# A helical minibinder against Chlorovirus sulfhydryl oxidase

This site on the Chlorovirus sulfhydryl oxidase mixes hydrophobic and charged groups at close quarters. Methionine, leucine and isoleucine side chains lie on helices studded with lysines, beside a loop that offers glutamates, a proline and exposed backbone. A binder has to cover the nonpolar surface without stranding the neighbouring charges away from water or a partner.

Target sequence: MNSNKAPNFDPKIWGASMWLIFHMVALRFPVNPTISDKKRFETYYKSLPYVIPCDGCCIGFTKILEMTKFGAKDLKNRDALFSWTVKAHSLVNIKTGKEPRNEPEYWKKQYLSLANK

Starting binder, 67 residues: QLASEMSPEQKEAEFLAFAKELYGVDYSSVEDFKNSRKAKYGLSDKIIEKSYETLAKILFEKFDLEN

Predicted structure:
């Protein structure tokens, strides 16, 4: 085994959890974000092609950022960023033969129900 | 040119080029794309139609943002 090569971890192990985090991170984006808020969250999602623990997945996420034109429009407010994460997830579902549900209001209700009161 | 100004043939060509970039497959038509992916993953007609519509909408929104 070549110890200089980074290990690859099967997305079946971590993928659902990763998407859970991406969605919940977006729901913690401020409703009225400052410029600094936008920069931090933009940096988070734009860094993902360099850190997802699967080589093919990093390439796939680069394509997602390009296909969705991820940028300022998605960082306008919380709903915009959350809606973008739902769209990105739908693209992955289509690619892997799963049903897409690009329905931000449905998913927002589901994820917010998990929040502490 | 906006996507709303494109003929069905132009939209199909753009979709097939997009699918080739995403999946590495030269589909001969949108119908071939649907039938091939439906068979590969055992999808219902409803799900493959939803997948096509979702993907096409995202493609043409991107196309309009770029033009």

All structures and effects on binding described here are computed, not measured.

In the starting model, the binder's first helix reaches target Met67 and Lys95, and its second meets the stretch from target Ile94 to Gly97, where a helix ends. Its third helix runs from the target loop around Pro100, across Ile94 and Leu91, to Lys69 and Lys73.

## The rim and the long third helix

The first design combines Y41H and E66D, and predicted affinity rises over the start. In helix 2, binder His41 still lies against target Thr96 and Gly97, though it lacks the tyrosine's hydrogen bond to the Lys95 backbone. At the end of helix 3, binder Asp66 forms a salt bridge with target Lys69, which the glutamate only touches. That charge pair may outweigh the lost bond. Both replacements carry forward.

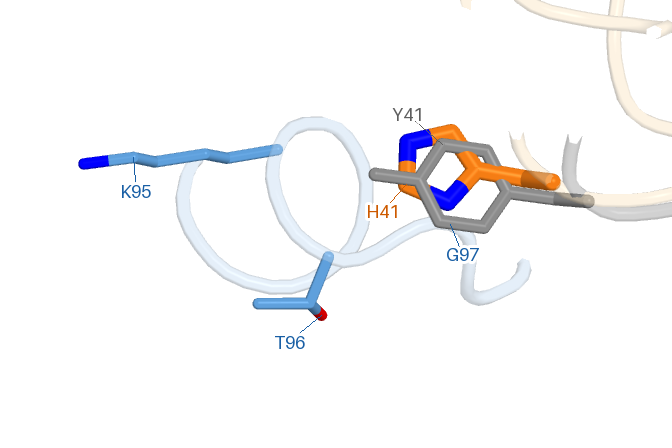
Y41H beside target Lys95, Thr96 and Gly97, with the old side chain gray, the new one orange and target residues blue. Only one of the repeated predictions is pictured each time, with dashes for its possible hydrogen bonds; only those that persist from model to model count as bonds in the text.

With E21Q, E61R and D66Y, the design scores far below the best design so far. Binder Gln21 gains contact with target Met67, but Arg61 and Tyr66 find no stable partner, and the salt bridges to target Lys87 and Lys69 disappear. Binder Leu65 also leaves the surface. Removing acids opposite lysines probably loosens this end of helix 3.

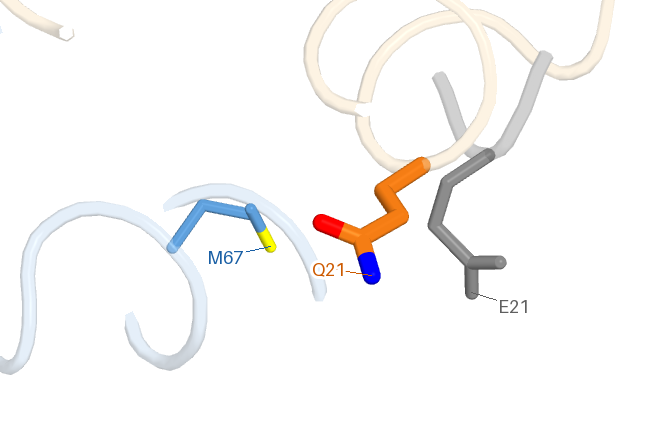
E21Q next to target Met67.

I47Y with I58E ranks far lower. In the best design so far, these helix 3 isoleucines rest on the target, Ile47 on its Glu99 and Ile58 on its Lys87 and Leu91. The variant cannot be placed reliably, so its contacts are unknown, although a carboxylate against target Leu91 would plausibly be costly to strip of water.

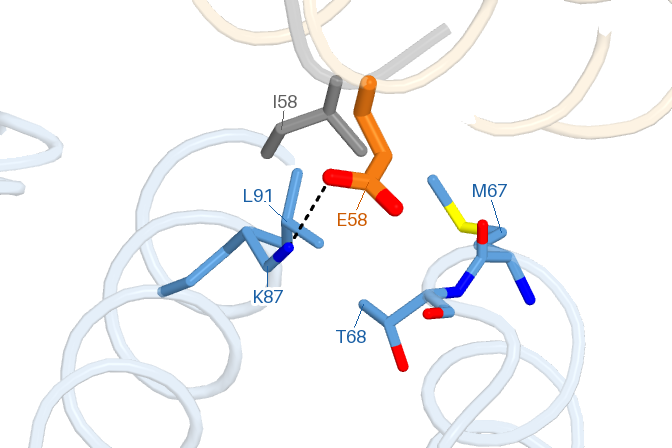
I58E with target Met67, Thr68, Lys87 and Leu91.

Predicted affinity falls sharply with S51Q and T54Y. The small originals in helix 3 both fit against target Ile94 and Pro100. Binder Gln51 reaches the backbone of target Lys98, and binder Tyr54 spreads onto target Ser90, Leu91 and Asn102, but binder Lys50 loses its packing and hydrogen bond at target Pro100. The extra bulk may disturb how the helix sits against the loop.

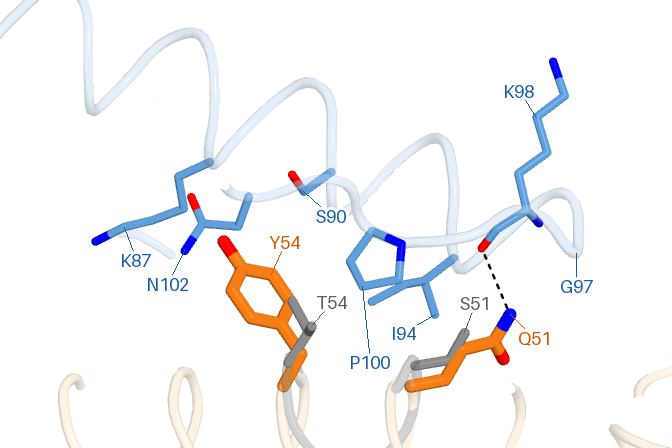
S51Q and T54Y among target residues including Ser90, Ile94, Lys98, Pro100 and Asn102.

## Around target Met67 and the nearby lysines

The design carrying F18M, R37Y and L43S ranks far lower. It alters an aromatic contact with target Met67, the arginine's hydrogen bonds to the backbone of target Ile94 and Lys95, and a loop leucine's contact with target Gly97. No dependable binding geometry emerges, and the loss cannot be assigned to any one replacement.

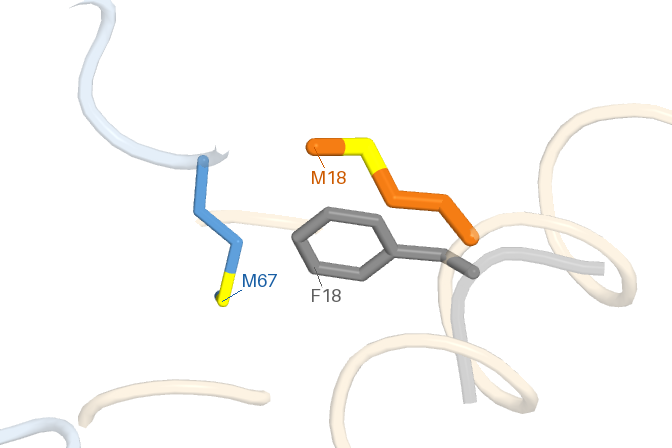
F18M near target Met67, with the variant laid onto the earlier design's pose.

L22E and Y23D, neighbours in helix 1, together score above the best design so far. The old side chains lie against target Met67 and Lys95, respectively. Both new acids only graze target Lys95, and binder Glu22 also brushes target Lys63. Binder Ile58 and Leu59 now reach target Met67, while binder Arg37 loses its backbone hydrogen bonds. These contacts do not clearly explain the gain, though negative charge near the lysines may help. Both replacements are kept.

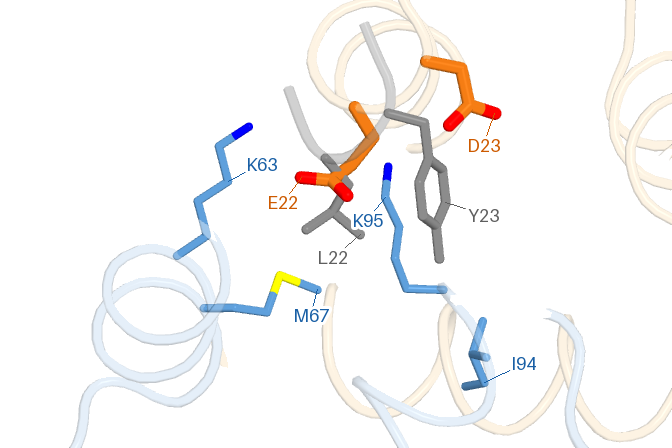
L22E and Y23D with target Lys63, Met67, Ile94 and Lys95.

Adding F18S, E22N and K62Y gives much lower predicted affinity. Binder Phe18 and Lys62 both touch target Met67 beforehand, and the lysine also meets target Lys69. Serine offers little hydrophobic surface, and asparagine removes a charge near target lysines. Either could matter, but the modelled complex is too uncertain to tell.

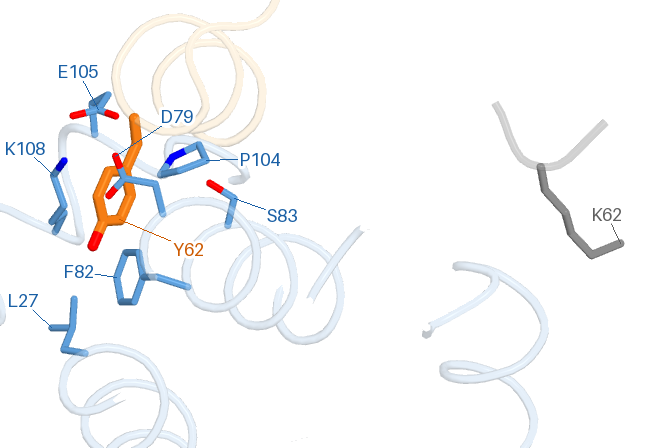
K62Y, overlaid on the earlier design's pose, with target residues including Leu27, Asp79, Phe82 and Glu105.

E22D, L43F and L65K together rank far lower. Binder Asp22 and Asp23 both form salt bridges with target Lys95, and binder Phe43 extends from target Gly97 to Lys98. However, binder Lys65 puts a positive charge beside target Lys73 and gives up the leucine's contact with target Lys69, while binder His41 slips off target Thr96. Repulsion and disturbed packing may outweigh the new charge pairs.

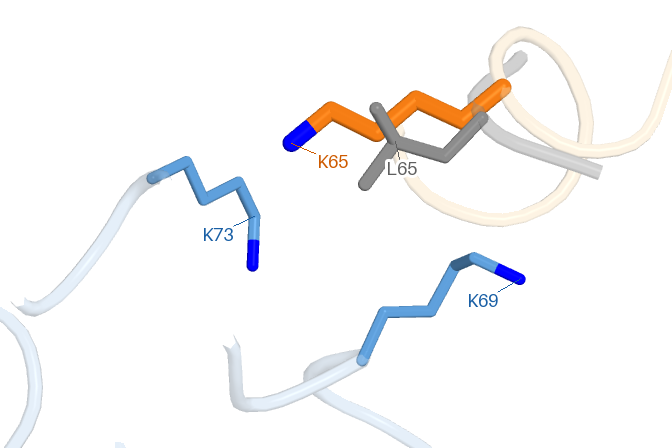
L65K opposite target Lys69 and Lys73.

## Along the target's Pro100 loop

Predicted affinity falls steeply for H41T, K50Y and L59M. Binder Lys50 pairs with target Glu99 and Glu103; the tyrosine replacing it hydrogen-bonds to target Glu103 and the Asn102 backbone, but has no charge to offer. Binder Thr41 loses target Thr96, while binder Met59 keeps the leucine's contact with target Met67. The missing salt bridges are a likely contributor.

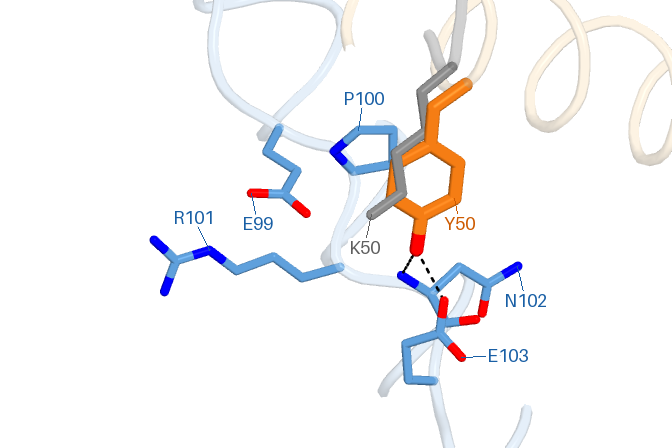
K50Y against the target loop from Glu99 to Glu103.

I47T paired with K62Y scores far below the best design so far. Threonine shrinks the side chain that meets target Glu99, and tyrosine puts a rigid ring where a flexible lysine lies along target Met67 and Lys69. As in the other K62Y design, no trustworthy arrangement results, which casts suspicion on the ring without isolating it.

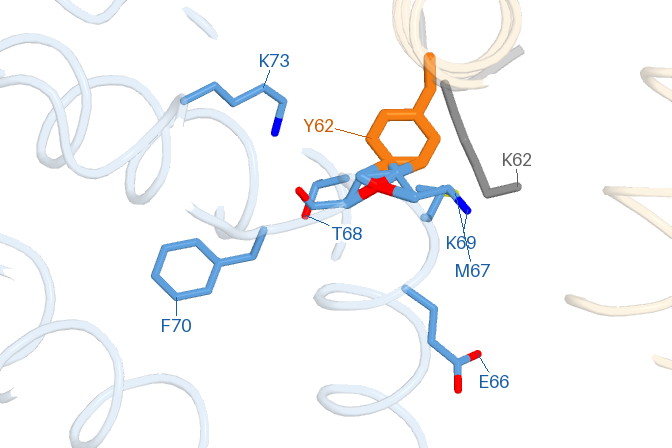
K62Y with target residues including Glu66, Met67, Lys69 and Lys73.

The helix 3 replacements S51L, L59F and E61W give a design that ranks far lower. They enlarge side chains facing target Ile94, Pro100 and Met67, and remove the acid paired with target Lys87. Crowding and lost charge attraction are both plausible, but the binder's position is unresolved.

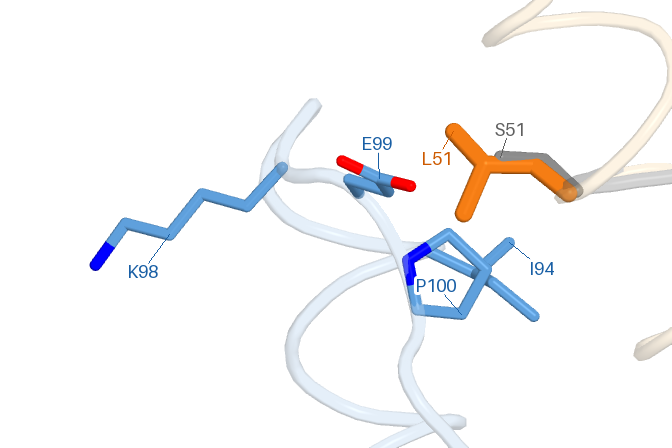
S51L, overlaid on the earlier design's pose, near target Ile94, Lys98, Glu99 and Pro100.

With H41Y and S51Y, predicted affinity is much lower. Binder Tyr41 covers target Thr96 and Gly97 as histidine does, and binder Tyr51 adds a hydrogen bond to the backbone of target Ile94. Yet binder Lys50 loses its hold on target Pro100, as it does in the Gln51 design, and binder Leu43 leaves target Gly97. A large residue at position 51 seems to gain contacts at its neighbours' expense.

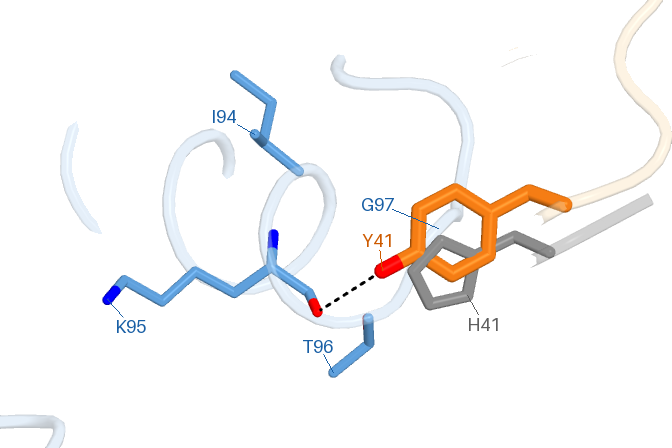
H41Y beside the target stretch from Ile94 to Gly97.

## The patch at target Leu91 and Ile94, and its Lys87 edge

E22L, R37K and F60A together rank higher than the best design so far. Where the glutamate only skims the surface, binder Leu22 settles against target Met67, Leu91, Ile94 and Lys95. Binder Arg37 sits near the like charge of target Lys95, whereas its lysine replacement touches target Ile94 and hydrogen-bonds to that residue's backbone. Position 60 has no steady contact in either form.

Nearby packing shifts too: binder Glu21 meets target Met67 as binder Ile58 and Leu59 leave it, and binder Leu55 eases off target Ile94. Hydrophobic burial and the backbone bond plausibly share the credit. All three replacements carry forward.

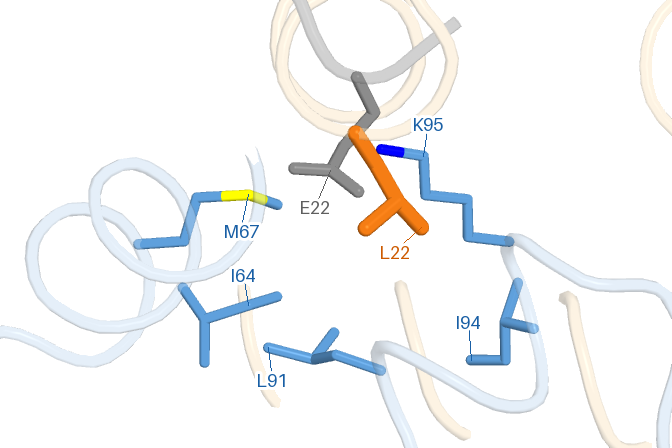
E22L with target Ile64, Met67, Leu91, Ile94 and Lys95, the old binder laid onto the new pose.

Predicted affinity falls with L22F and L59T. Binder Phe22 keeps target Met67, Leu91 and Lys95 and adds a hydrogen bond from its backbone to that lysine, but both it and binder Lys37 lose their packing against target Ile94. Position 59 makes no lasting contact before or after. The ring may fit less well than leucine, or threonine may weaken the binder's own helix.

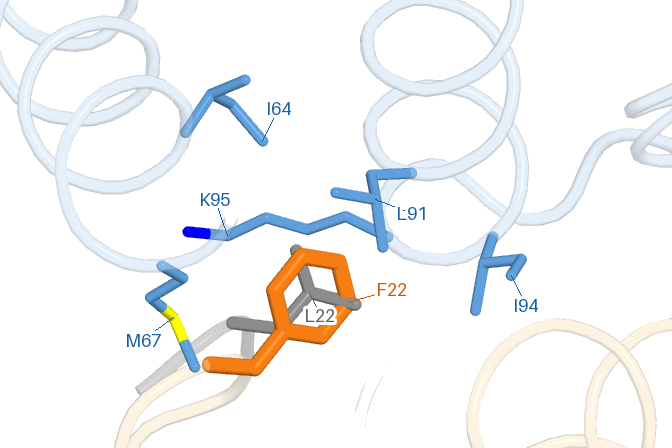
L22F facing target Ile64, Met67, Leu91, Ile94 and Lys95.

The combination K37F, H41Q and S51W scores far below the best design so far. Binder Phe37 touches target Ile94 but cannot donate the lysine's hydrogen bond, and binder Gln41 loses target Thr96. Binder Trp51 spreads to target Gly97 and Lys98, while binder Leu43, Ile47 and Lys50 lose packing along that loop. Bulk at position 51 again appears to displace its neighbours.

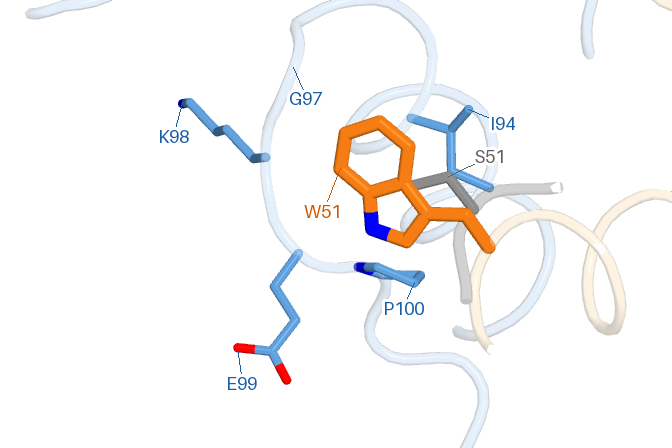
S51W with target Ile94 and the loop from Gly97 to Pro100.

For K37F with L55Y, predicted affinity is far lower. Binder Tyr55 presses on target Leu91 and Ile94, which the leucine only brushes, and binder Leu22 loses those same partners. The hydrogen bonds from binder positions 37 and 50 to the target backbone also vanish. The tyrosine may be competing for surface that is already covered.

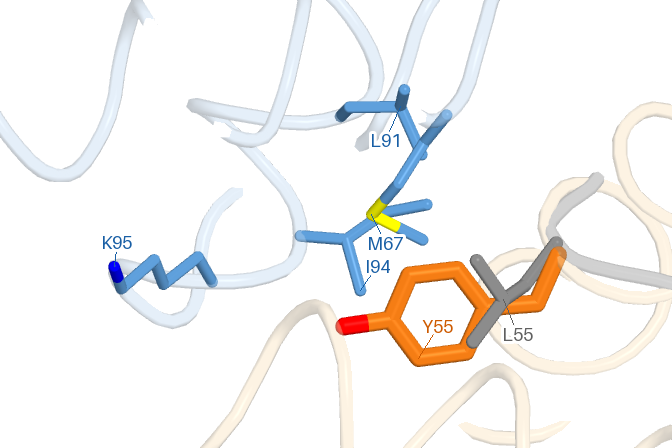
L55Y near target Met67, Leu91, Ile94 and Lys95.

A design with L22H and E61T ranks far lower. Histidine brings a polar ring to the leucine's place on the hydrophobic patch, and threonine cannot reproduce the glutamate's salt bridge to target Lys87. Both are reasonable causes, though there is no reliable model of the new interface to check them against.

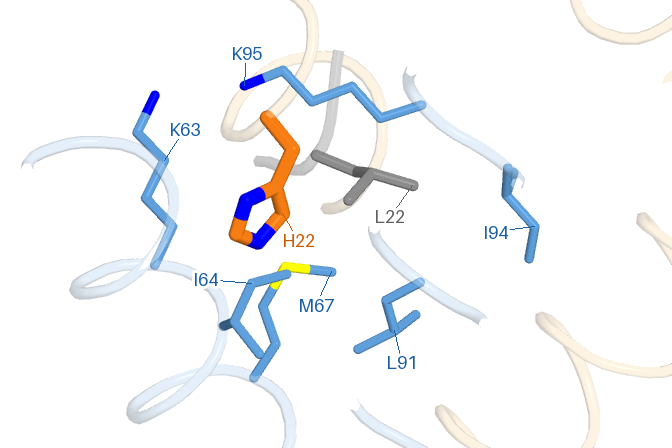
L22H, overlaid on the earlier design's pose, with target residues including Met67, Leu91, Ile94 and Lys95.

When L22F is combined with T54Y, predicted affinity falls a long way. Here binder Phe22 retains all the leucine's partners. Binder Tyr54 gains target Ser90, Leu91 and a hydrogen bond to Asn102 but leaves Pro100, and binder Lys50 loses its salt bridge to target Glu103. Since the other Phe22 design suffers less and the other Tyr54 design also drops sharply, the tyrosine is the likelier cause.

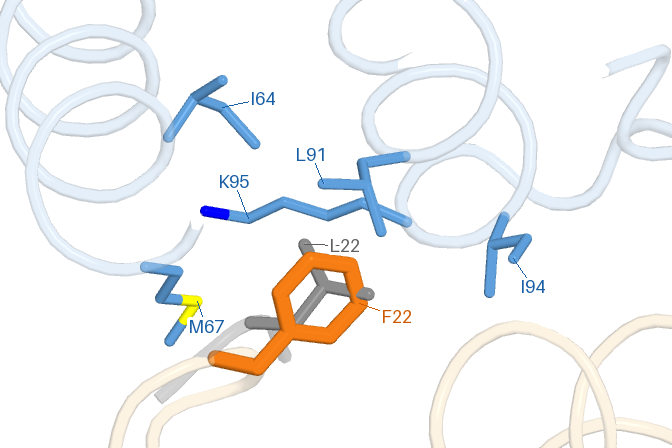
L22F among target Ile64, Met67, Leu91, Ile94 and Lys95.

F33I with E61P scores far below the best design so far. Binder Phe33, in helix 2, only grazes target Ile94 and may mainly support the binder's fold. Proline at position 61 removes the partner of target Lys87 and tends to disrupt a helix. The prediction settles on no clear complex, so these explanations remain tentative.

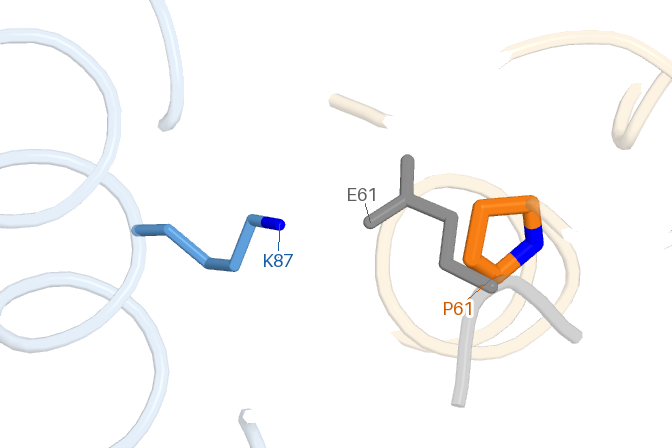
E61P opposite target Lys87.

## The interface as a whole

The best design overall is the one produced by E22L, R37K and F60A, and it ranks far higher than the start. It differs from the starting binder by Y23D, R37K, Y41H, F60A and E66D, with position 22 back at leucine.

Final sequence: QLASEMSPEQKEAEFLAFAKELDGVDYSSVEDFKNSKKAKHGLSDKIIEKSYETLAKILAEKFDLDN

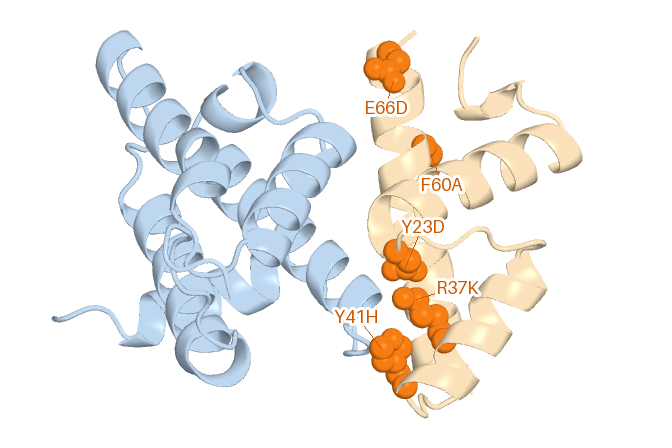
The whole final complex, with the target pale blue, the binder pale orange and side chains that differ from the start as orange spheres.

Every design changes several residues, so preferences at single positions are inferences. At the centre, the predictions favor nonpolar side chains: binder Phe18 on target Met67, binder Leu22 across target Met67, Leu91 and Ile94, and binder Ile58 on target Leu91. Glutamate at position 22 is workable alongside binder Asp23, but the top design pairs that aspartate with leucine. Where the target helix ends, binder Lys37 supplies a backbone hydrogen bond, and binder His41 and Leu43 cover the turn at target Gly97.

Around the edge, the predictions favor complementary charge: binder Lys50 for target Glu99 and Glu103, binder Glu61 for target Lys87, and binder Asp66 for target Lys69. Designs that remove these charges, put lysine at binder position 65, or place aromatic rings at 37, 55 or 62 all rank far lower. Opposite target Ile94 and Pro100, the predictions favor small side chains such as binder Ser51 and Thr54, since larger ones can touch more of the target yet appear to pry their neighbours off the loop.